# Designing a minibinder for a Bacillota flavodoxin

The target is flavodoxin from Bacillota: MVNIIYWSGTGNTEQMAHYIEDGVKAAGEECKVIEVSNATVDDVKNVDKVAFGCPAMGAEELEEGYMRPFMDSVNELLSTKKVAIFGSYEWADGQWIRDWQEELEGFGVKLVDEPLAVYDQPKEDDKEDCEALGKLLANA

The starting binder is: QITEEEMERRLEIFEEFLRAKERGLTEEERARYKEAMGGLFFDAAMRDPEKLERKLRERLEELRRQ

Backbone model:
Amino acid sequence: MVNIIYWSGTGNTEQMAHYIEDGVKAAGEECKVIEVSNATVDDVKNVDKVAFGCPAMGAEELEEGYMRPFMDSVNELLSTKKVAIFGSYEWADGQWIRDWQEELEGFGVKLVDEPLAVYDQPKEDDKEDCEALGKLLANA
Amino acid sequence: QITEEEMERRLEIFEEFLRAKERGLTEEERARYKEAMGGLFFDAAMRDPEKLERKLRERLEELRRQ
Repeated sequence: MVNIIYWSGTGNTEQMAHYIEDGVKAAGEECKVIEVSNATVDDVKNVDKVAFGCPAMGAEELEEGYMRPFMDSVNELLSTKKVAIFGSYEWADGQWIRDWQEELEGFGVKLVDEPLAVYDQPKEDDKEDCEALGKLLANA
Repeated sequence: QITEEEMERRLEIFEEFLRAKERGLTEEERARYKEAMGGLFFDAAMRDPEKLERKLRERLEELRRQ
């Protein structure tokens, strides 16, 4: 079972989550995609493999209403799990996803792959990258 | 919500970047384009400029139709 938990403003990160789900299912693993406002700590606690998604927000921080507090509530559980992170961006330095990776590393997490960042709306090449991340996470 | 005008400005900067990249970016130019576009976008543009050009032009076309 792989859970994919995300926040999305314009839908781009949501689309990435569904392409990652397709990759997980193609590898033969069960998968749930959960928008973060509907997620609970148990959705992380009860699985060994989890992906988190959030786009680059204004000052390149995690979305602060839902995603930031959710990560704070689950970060201490992640050191024993296989974890991936992803998100979409426009013109951005990449600070949000590098800071996110560093934060997770501080909790003892080694991501299964580099954070997956997609410029704007995912297109065919991006779909393939998302599916590959899903397969990698499922087989980790 | 990006405007058509802002998207046109971004495409102009990107095309200028492509011409500078063809000539060979100086250290000063690398820093300047990284600041203008953001380091993540800049690094992606160095690796696969054709992909990012397509995305920028497609976005502009979409804005012009609305």

All structures and outcomes described here are computed by a structural model, so they are plausible predictions that no measurement has verified.

## The binder's contacts around target W91 and Y119

Q: What happens if the binder changes A to S at position 36, G to R at 38 and R to Y at 59?

A: This mutant is predicted to weaken binding, so the starting design remains the parent sequence. Binder A36 only grazes target W91, loop residue G38 grazes target A92 and D93, and R59 grazes target D120. The mutant has no reliable docked position, and such light contacts do not explain why.

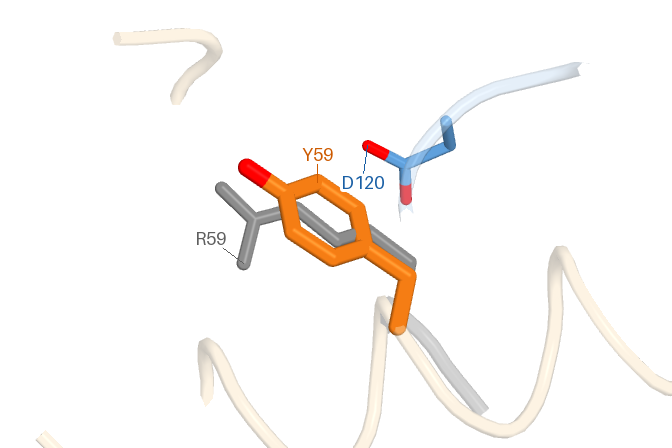
R to Y at binder position 59, overlaid on the parent pose near target D120, with the old side chain gray, the new one orange and target residues blue. Each close-up shows one of several predicted models, with close polar atoms joined by dashes; only those that persist from model to model count as bonds in the text.

Q: How does the binder fare with G to F at position 38, L to K at 40 and K to L at 51?

A: It is a poorer predicted binder and is set aside. In the parent, helix 3 residue L40 nestles against target Y89, D93, G94 and W96, while helix 4 residue K51 forms a salt bridge with target D126. The mutant cannot be placed with confidence. Putting a charge among aromatic rings and removing one beside an aspartate could both be costly.

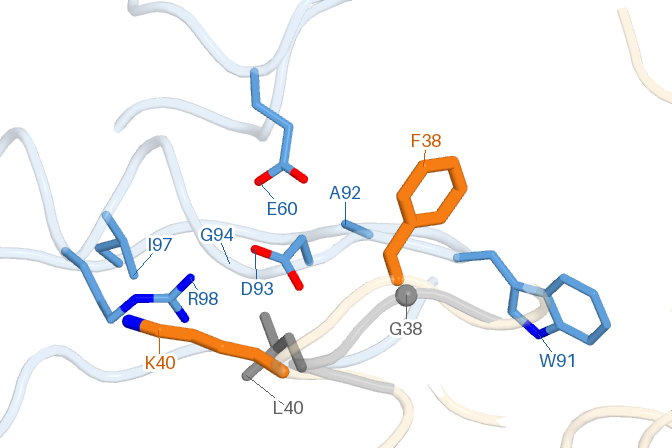
L to K at 40 and G to F at 38, overlaid on the parent pose near target W91, A92, D93 and G94.

Q: What about F to Y at position 41, K to N at 55 and L to I at 56?

A: The combination is predicted to impair binding and is dropped. Binder F41, on helix 3, rests against target Y89, W91 and Y119, and L56 also leans on Y119. Binder K55 hydrogen-bonds to the backbone of target Y119 and Q121 and pairs with D126. A short, neutral asparagine probably cannot do all that, though the mutant's uncertain pose leaves the cause open.

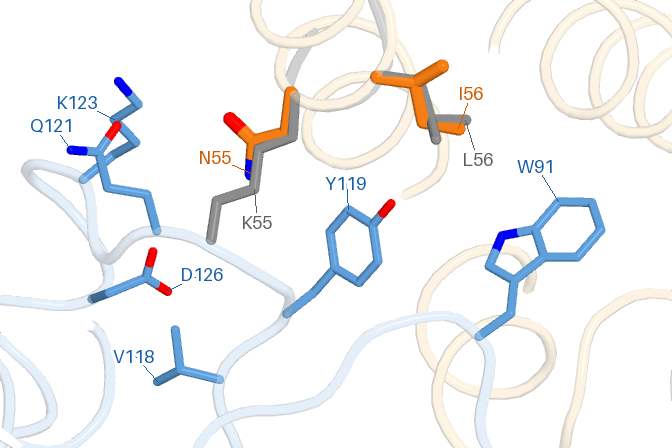
K to N at 55 and L to I at 56, overlaid on the parent pose near target Y119, Q121 and D126.

Q: Suppose the replacements are R to L at position 10, L to H at 40 and R to Y at 59?

A: The mutant is inferior by the score, and the parent stays. On helix 1, binder R10 bridges to target E90 and lies against W91. Leucine cannot form that bridge, and histidine makes position 40 more polar. Either may matter, but no dependable complex emerges.

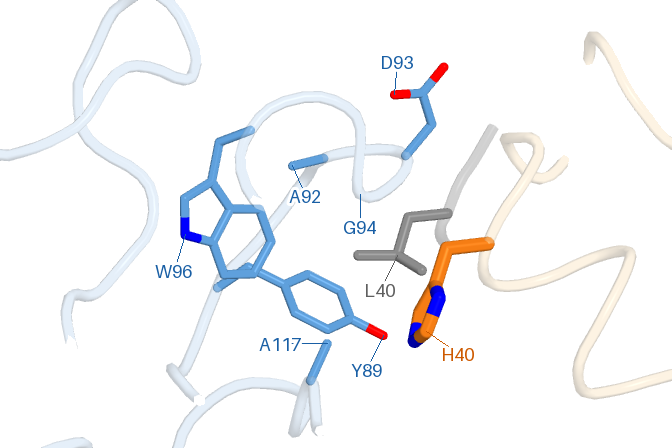
L to H at 40, with target Y89, D93, G94 and W96.

Q: What follows from R to H at position 10, G to I at 38 and R to M at 59?

A: These replacements are predicted to be damaging and are not kept. Histidine is shorter than arginine and mostly uncharged, a doubtful partner for target E90. Isoleucine may also restrict the binder loop that glycine leaves flexible. With the docking unresolved, both ideas are inferences.

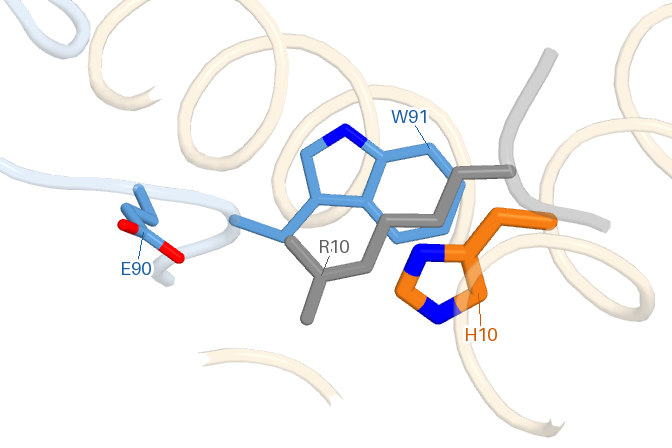
R to H at 10, overlaid on the parent pose beside target E90 and W91.

## Binder helices 3 and 4 and target residues 119 to 126

Q: What is the effect of F to Y at position 41, K to M at 51 and E to R at 58?

A: Predicted binding weakens, leaving the parent in place. Binder K51 and E58 normally meet opposite charges on target D126 and K123. The mutant, whose placement is unclear, removes one charge, reverses the other and adds a hydroxyl to the ring at 41.

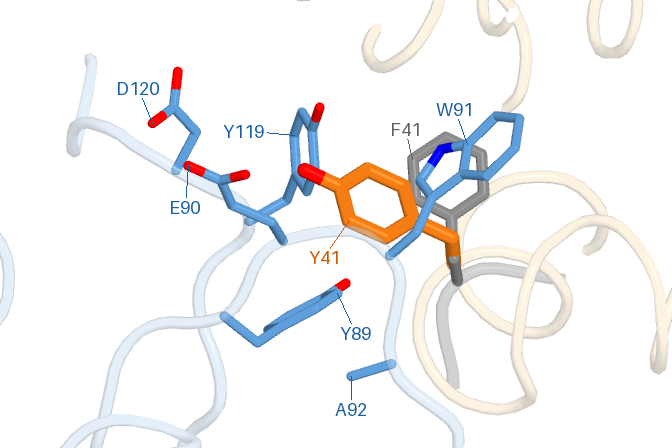
F to Y at 41, overlaid on the parent pose among target Y89, W91 and Y119.

Q: And F to L at position 41, K to N at 51 and K to E at 55?

A: This is a poorer predicted binder, so it is discarded. Both binder lysines that pair with target D126 are gone, and glutamate could repel it. Leucine also offers the target's aromatic residues less surface than phenylalanine does. The model finds no convincing arrangement to distinguish these explanations.

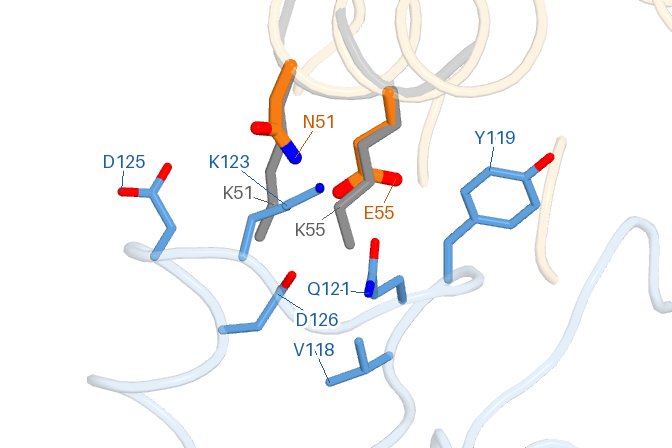
K to E at 55 and K to N at 51, overlaid on the parent pose near target D125 and D126.

Q: How do F to W at position 41, K to H at 51, L to F at 52 and E to D at 58 perform?

A: Together they are predicted to impair binding, and none is retained. Binder F41 and L52 both press on target Y119, so enlarging both may crowd it. The shorter residues at 51 and 58 may miss their salt bridges. Again, the pose is too uncertain to tell.

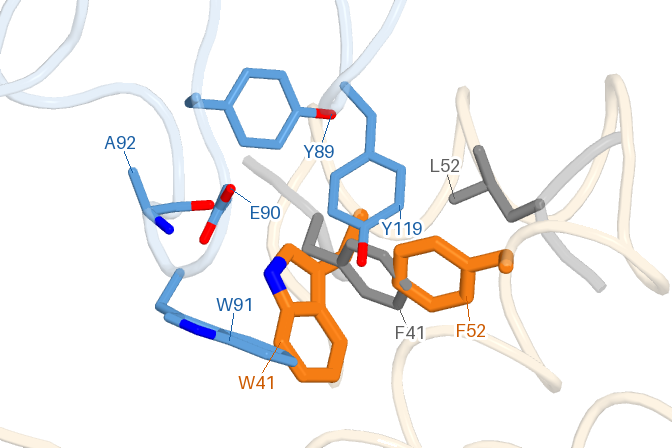
F to W at 41 and L to F at 52, with target Y89, W91 and Y119.

Q: What results from A to E at position 36, L to M at 52 and E to K at 62?

A: The mutant is predicted to strengthen binding and becomes the parent sequence. Binder M52 keeps leucine's contact with target Y119, while positions 36 and 62 still only brush target W91 and Q121. The unchanged binder K51 gains packing and a salt bridge with target D125. A flexible methionine may help helix 4 settle, but no replacement is tested alone.

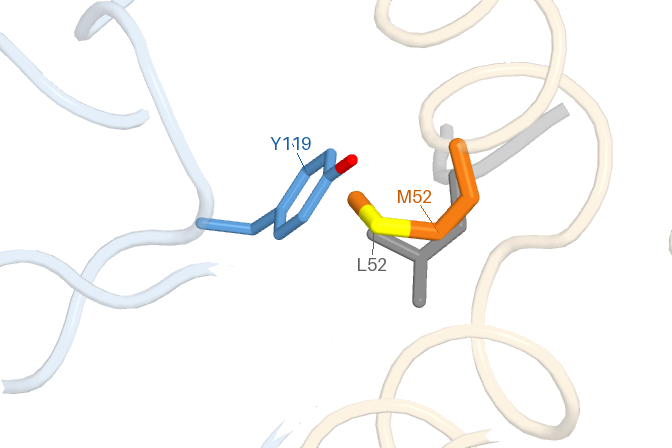
L to M at 52, beside target Y119.

Q: What does A to P at position 44 do by itself?

A: It is predicted to be severely damaging and is rejected. Binder A44 has little contact with target Y89, yet the mutant loses any well-defined pose. Proline lacks the backbone hydrogen a helix uses, so it probably distorts helix 3, which carries L40 and F41.

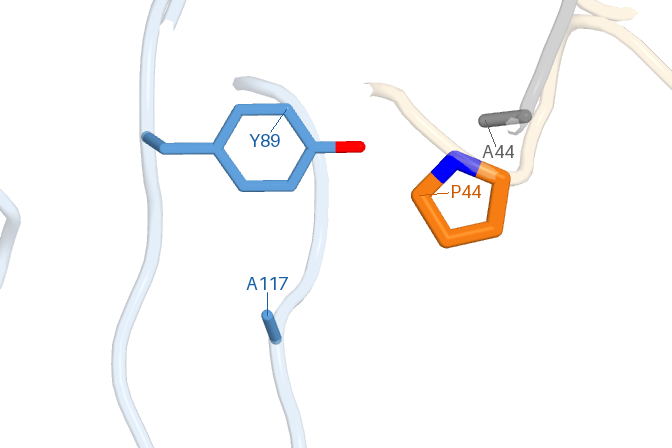
A to P at 44, overlaid on the parent pose near target Y89 and A117.

Q: What if the binder takes L to H at position 40, K to R at 55 and L to Y at 56?

A: It is a far poorer predicted binder, and the parent stands. Arginine preserves the charge facing target D126 but changes the shape that meets the target backbone. Tyrosine adds bulk beside target Y119, and histidine displaces a well-packed leucine. No trustworthy pose shows which matters most.

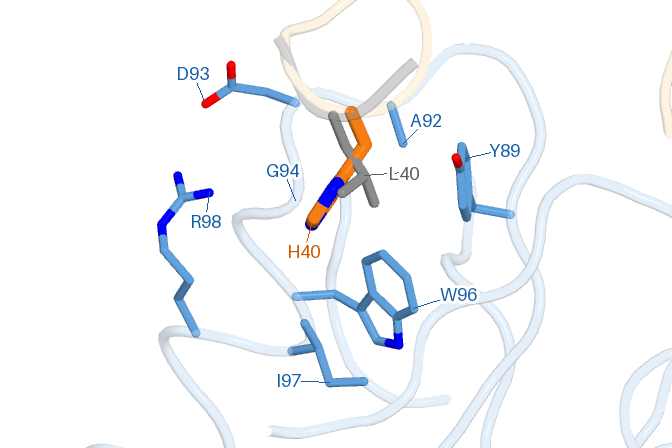
L to H at 40, with target Y89, A92, D93 and W96.

Q: How does L to M at position 56 fare alone?

A: It is predicted to be advantageous and is carried forward. Leucine packs only on target Y119, whereas methionine also reaches W91. That added hydrophobic contact may explain the gain, which comes even though binder R10 loses its bridge to target E90.

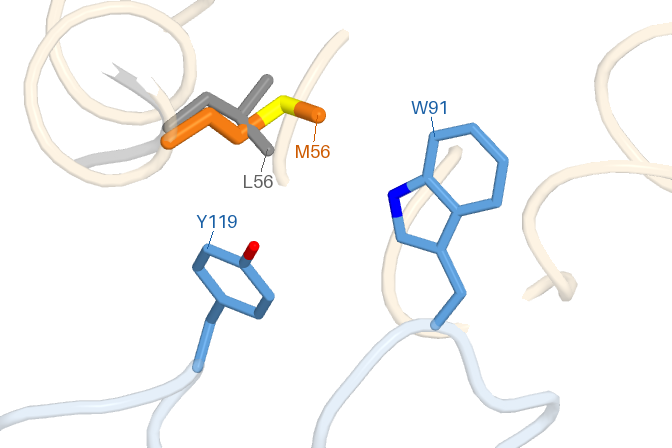
L to M at 56, with target W91 and Y119.

## The rim of the interface and the outer surface

Q: What comes of K to E at position 62?

A: The replacement is predicted to be tolerated, with about the same outcome, so the parent keeps lysine. Binder K62 by now hydrogen-bonds to target Q121, while glutamate only skims Q121 and K123. The bridge from binder R10 to target E90 returns, perhaps offsetting the loss.

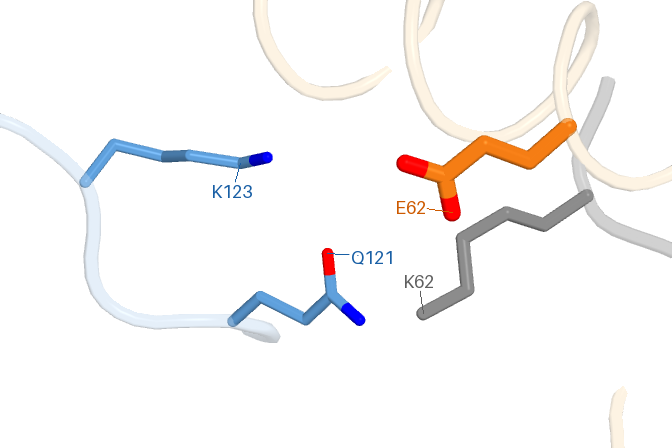
K to E at 62, near target Q121 and K123.

Q: And D to T at position 43?

A: This mutant is inferior by the score and is not adopted. Neither side chain at this helix 3 position touches the target consistently, so contacts do not explain the result.

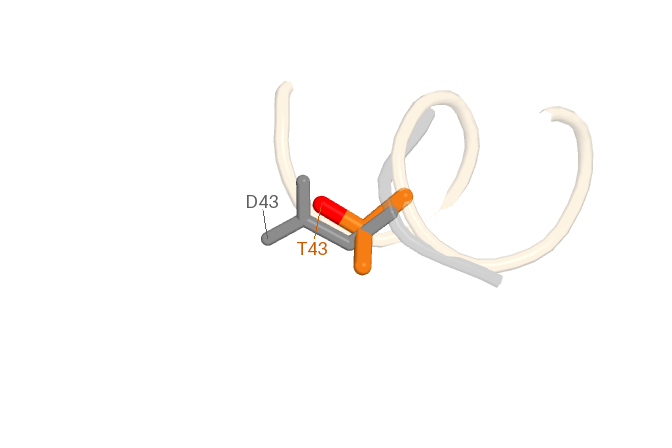
D to T at 43, with no target residue close enough to draw.

Q: What happens with L to S at position 40, K to E at 51, K to Q at 55 and E to Y at 58?

A: The set is predicted to weaken binding greatly and is abandoned. Serine gives up most of leucine's packing surface, and the charges pairing with target D125, D126 and K123 are removed or reversed. These combined losses plausibly explain why no credible complex is modelled.

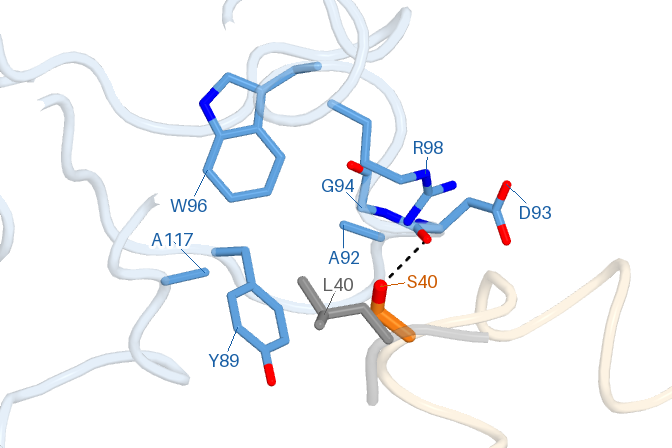
L to S at 40, with target Y89, D93, G94 and W96.

Q: What about E to K at position 15, M to L at 56 and K to E at 62?

A: The mutant is superior by the score and takes over as parent. Binder L56 gives up target W91 but keeps Y119. Binder E62 hydrogen-bonds to target Q121 and bridges to K123, and binder R10 regains target E90. Position 15 has no lasting target contact with either residue. Since methionine at 56 helps earlier and glutamate at 62 is neutral alone, the gain may come from K15 or from the combination.

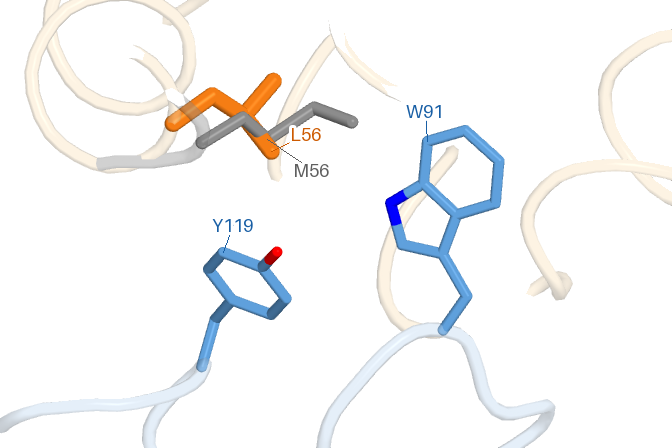
M to L at 56, with target W91 and Y119.

Q: How does the binder respond to E to V at position 4, K to E at 34, D to T at 43 and R to K at 59?

A: These replacements are predicted to improve binding and are kept. Binder positions 4 and 43 make no steady target contact, and 34 still just grazes target D93. In the parent, R59 bridges to target E90 and D120, while K59 keeps only D120. Binder E62 loses its hydrogen bond to target Q121, and E58 approaches the similarly charged target E124. These contacts do not explain the gain, and T43, unfavorable alone, shows that context can matter.

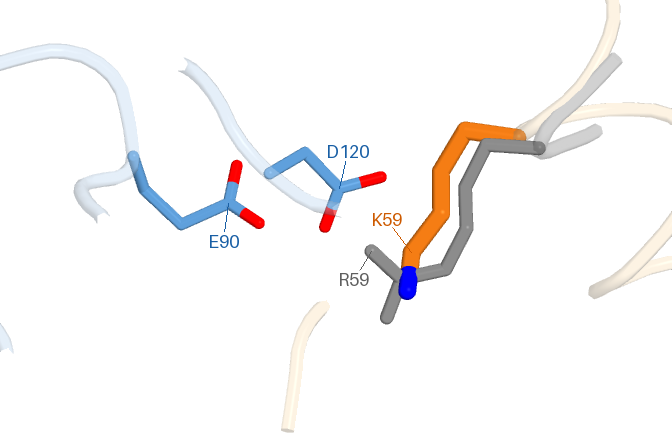
R to K at 59, with target E90 and D120.

## What this flavodoxin wants from a binder

That mutant is the best design overall, and a far better predicted binder than the start, with a confidently modelled interface: QITVEEMERRLEIFKEFLRAKERGLTEEERARYEEEMGGLFFTAAMRDPEKMERKLREKLEELRRQ

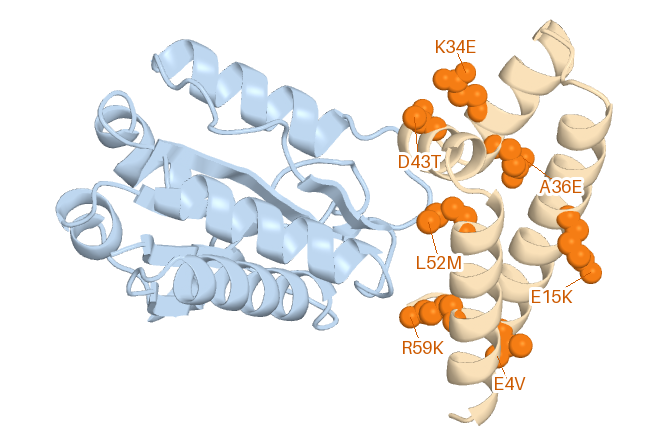
The final complex, with the target pale blue, the binder pale orange and side chains that differ from the start as orange spheres.

The predictions favor a hydrophobic center against the target's aromatic residues. Binder L40 covers target Y89 and W96, and F41 meets Y89, W91 and Y119. Binder R10, I13 and M37 flank target W91, while M52 and leucine or methionine at 56 lie against Y119. The binder backbone at 37 and 39 to 41 hydrogen-bonds to target A92 and D93.

Around this center, the predictions favor complementary charges. Binder K51 and K55 serve target D126, with K51 also reaching D125 and K55 bonding to the target backbone. Binder R10 pairs with target E90, R54 with E124, K59 with D120, and E58 with K123. Position 62 accepts either charge.

The predictions disfavor proline at 44 in helix 3. Mutants with polar residues at 40, bulky ones at 38, aromatic ones at 52 or 56, or any tested replacement at 10, 41, 51, 55 or 58 also fare worse. Those changes always come in groups, so each is a reason for caution whose individual cost is unknown.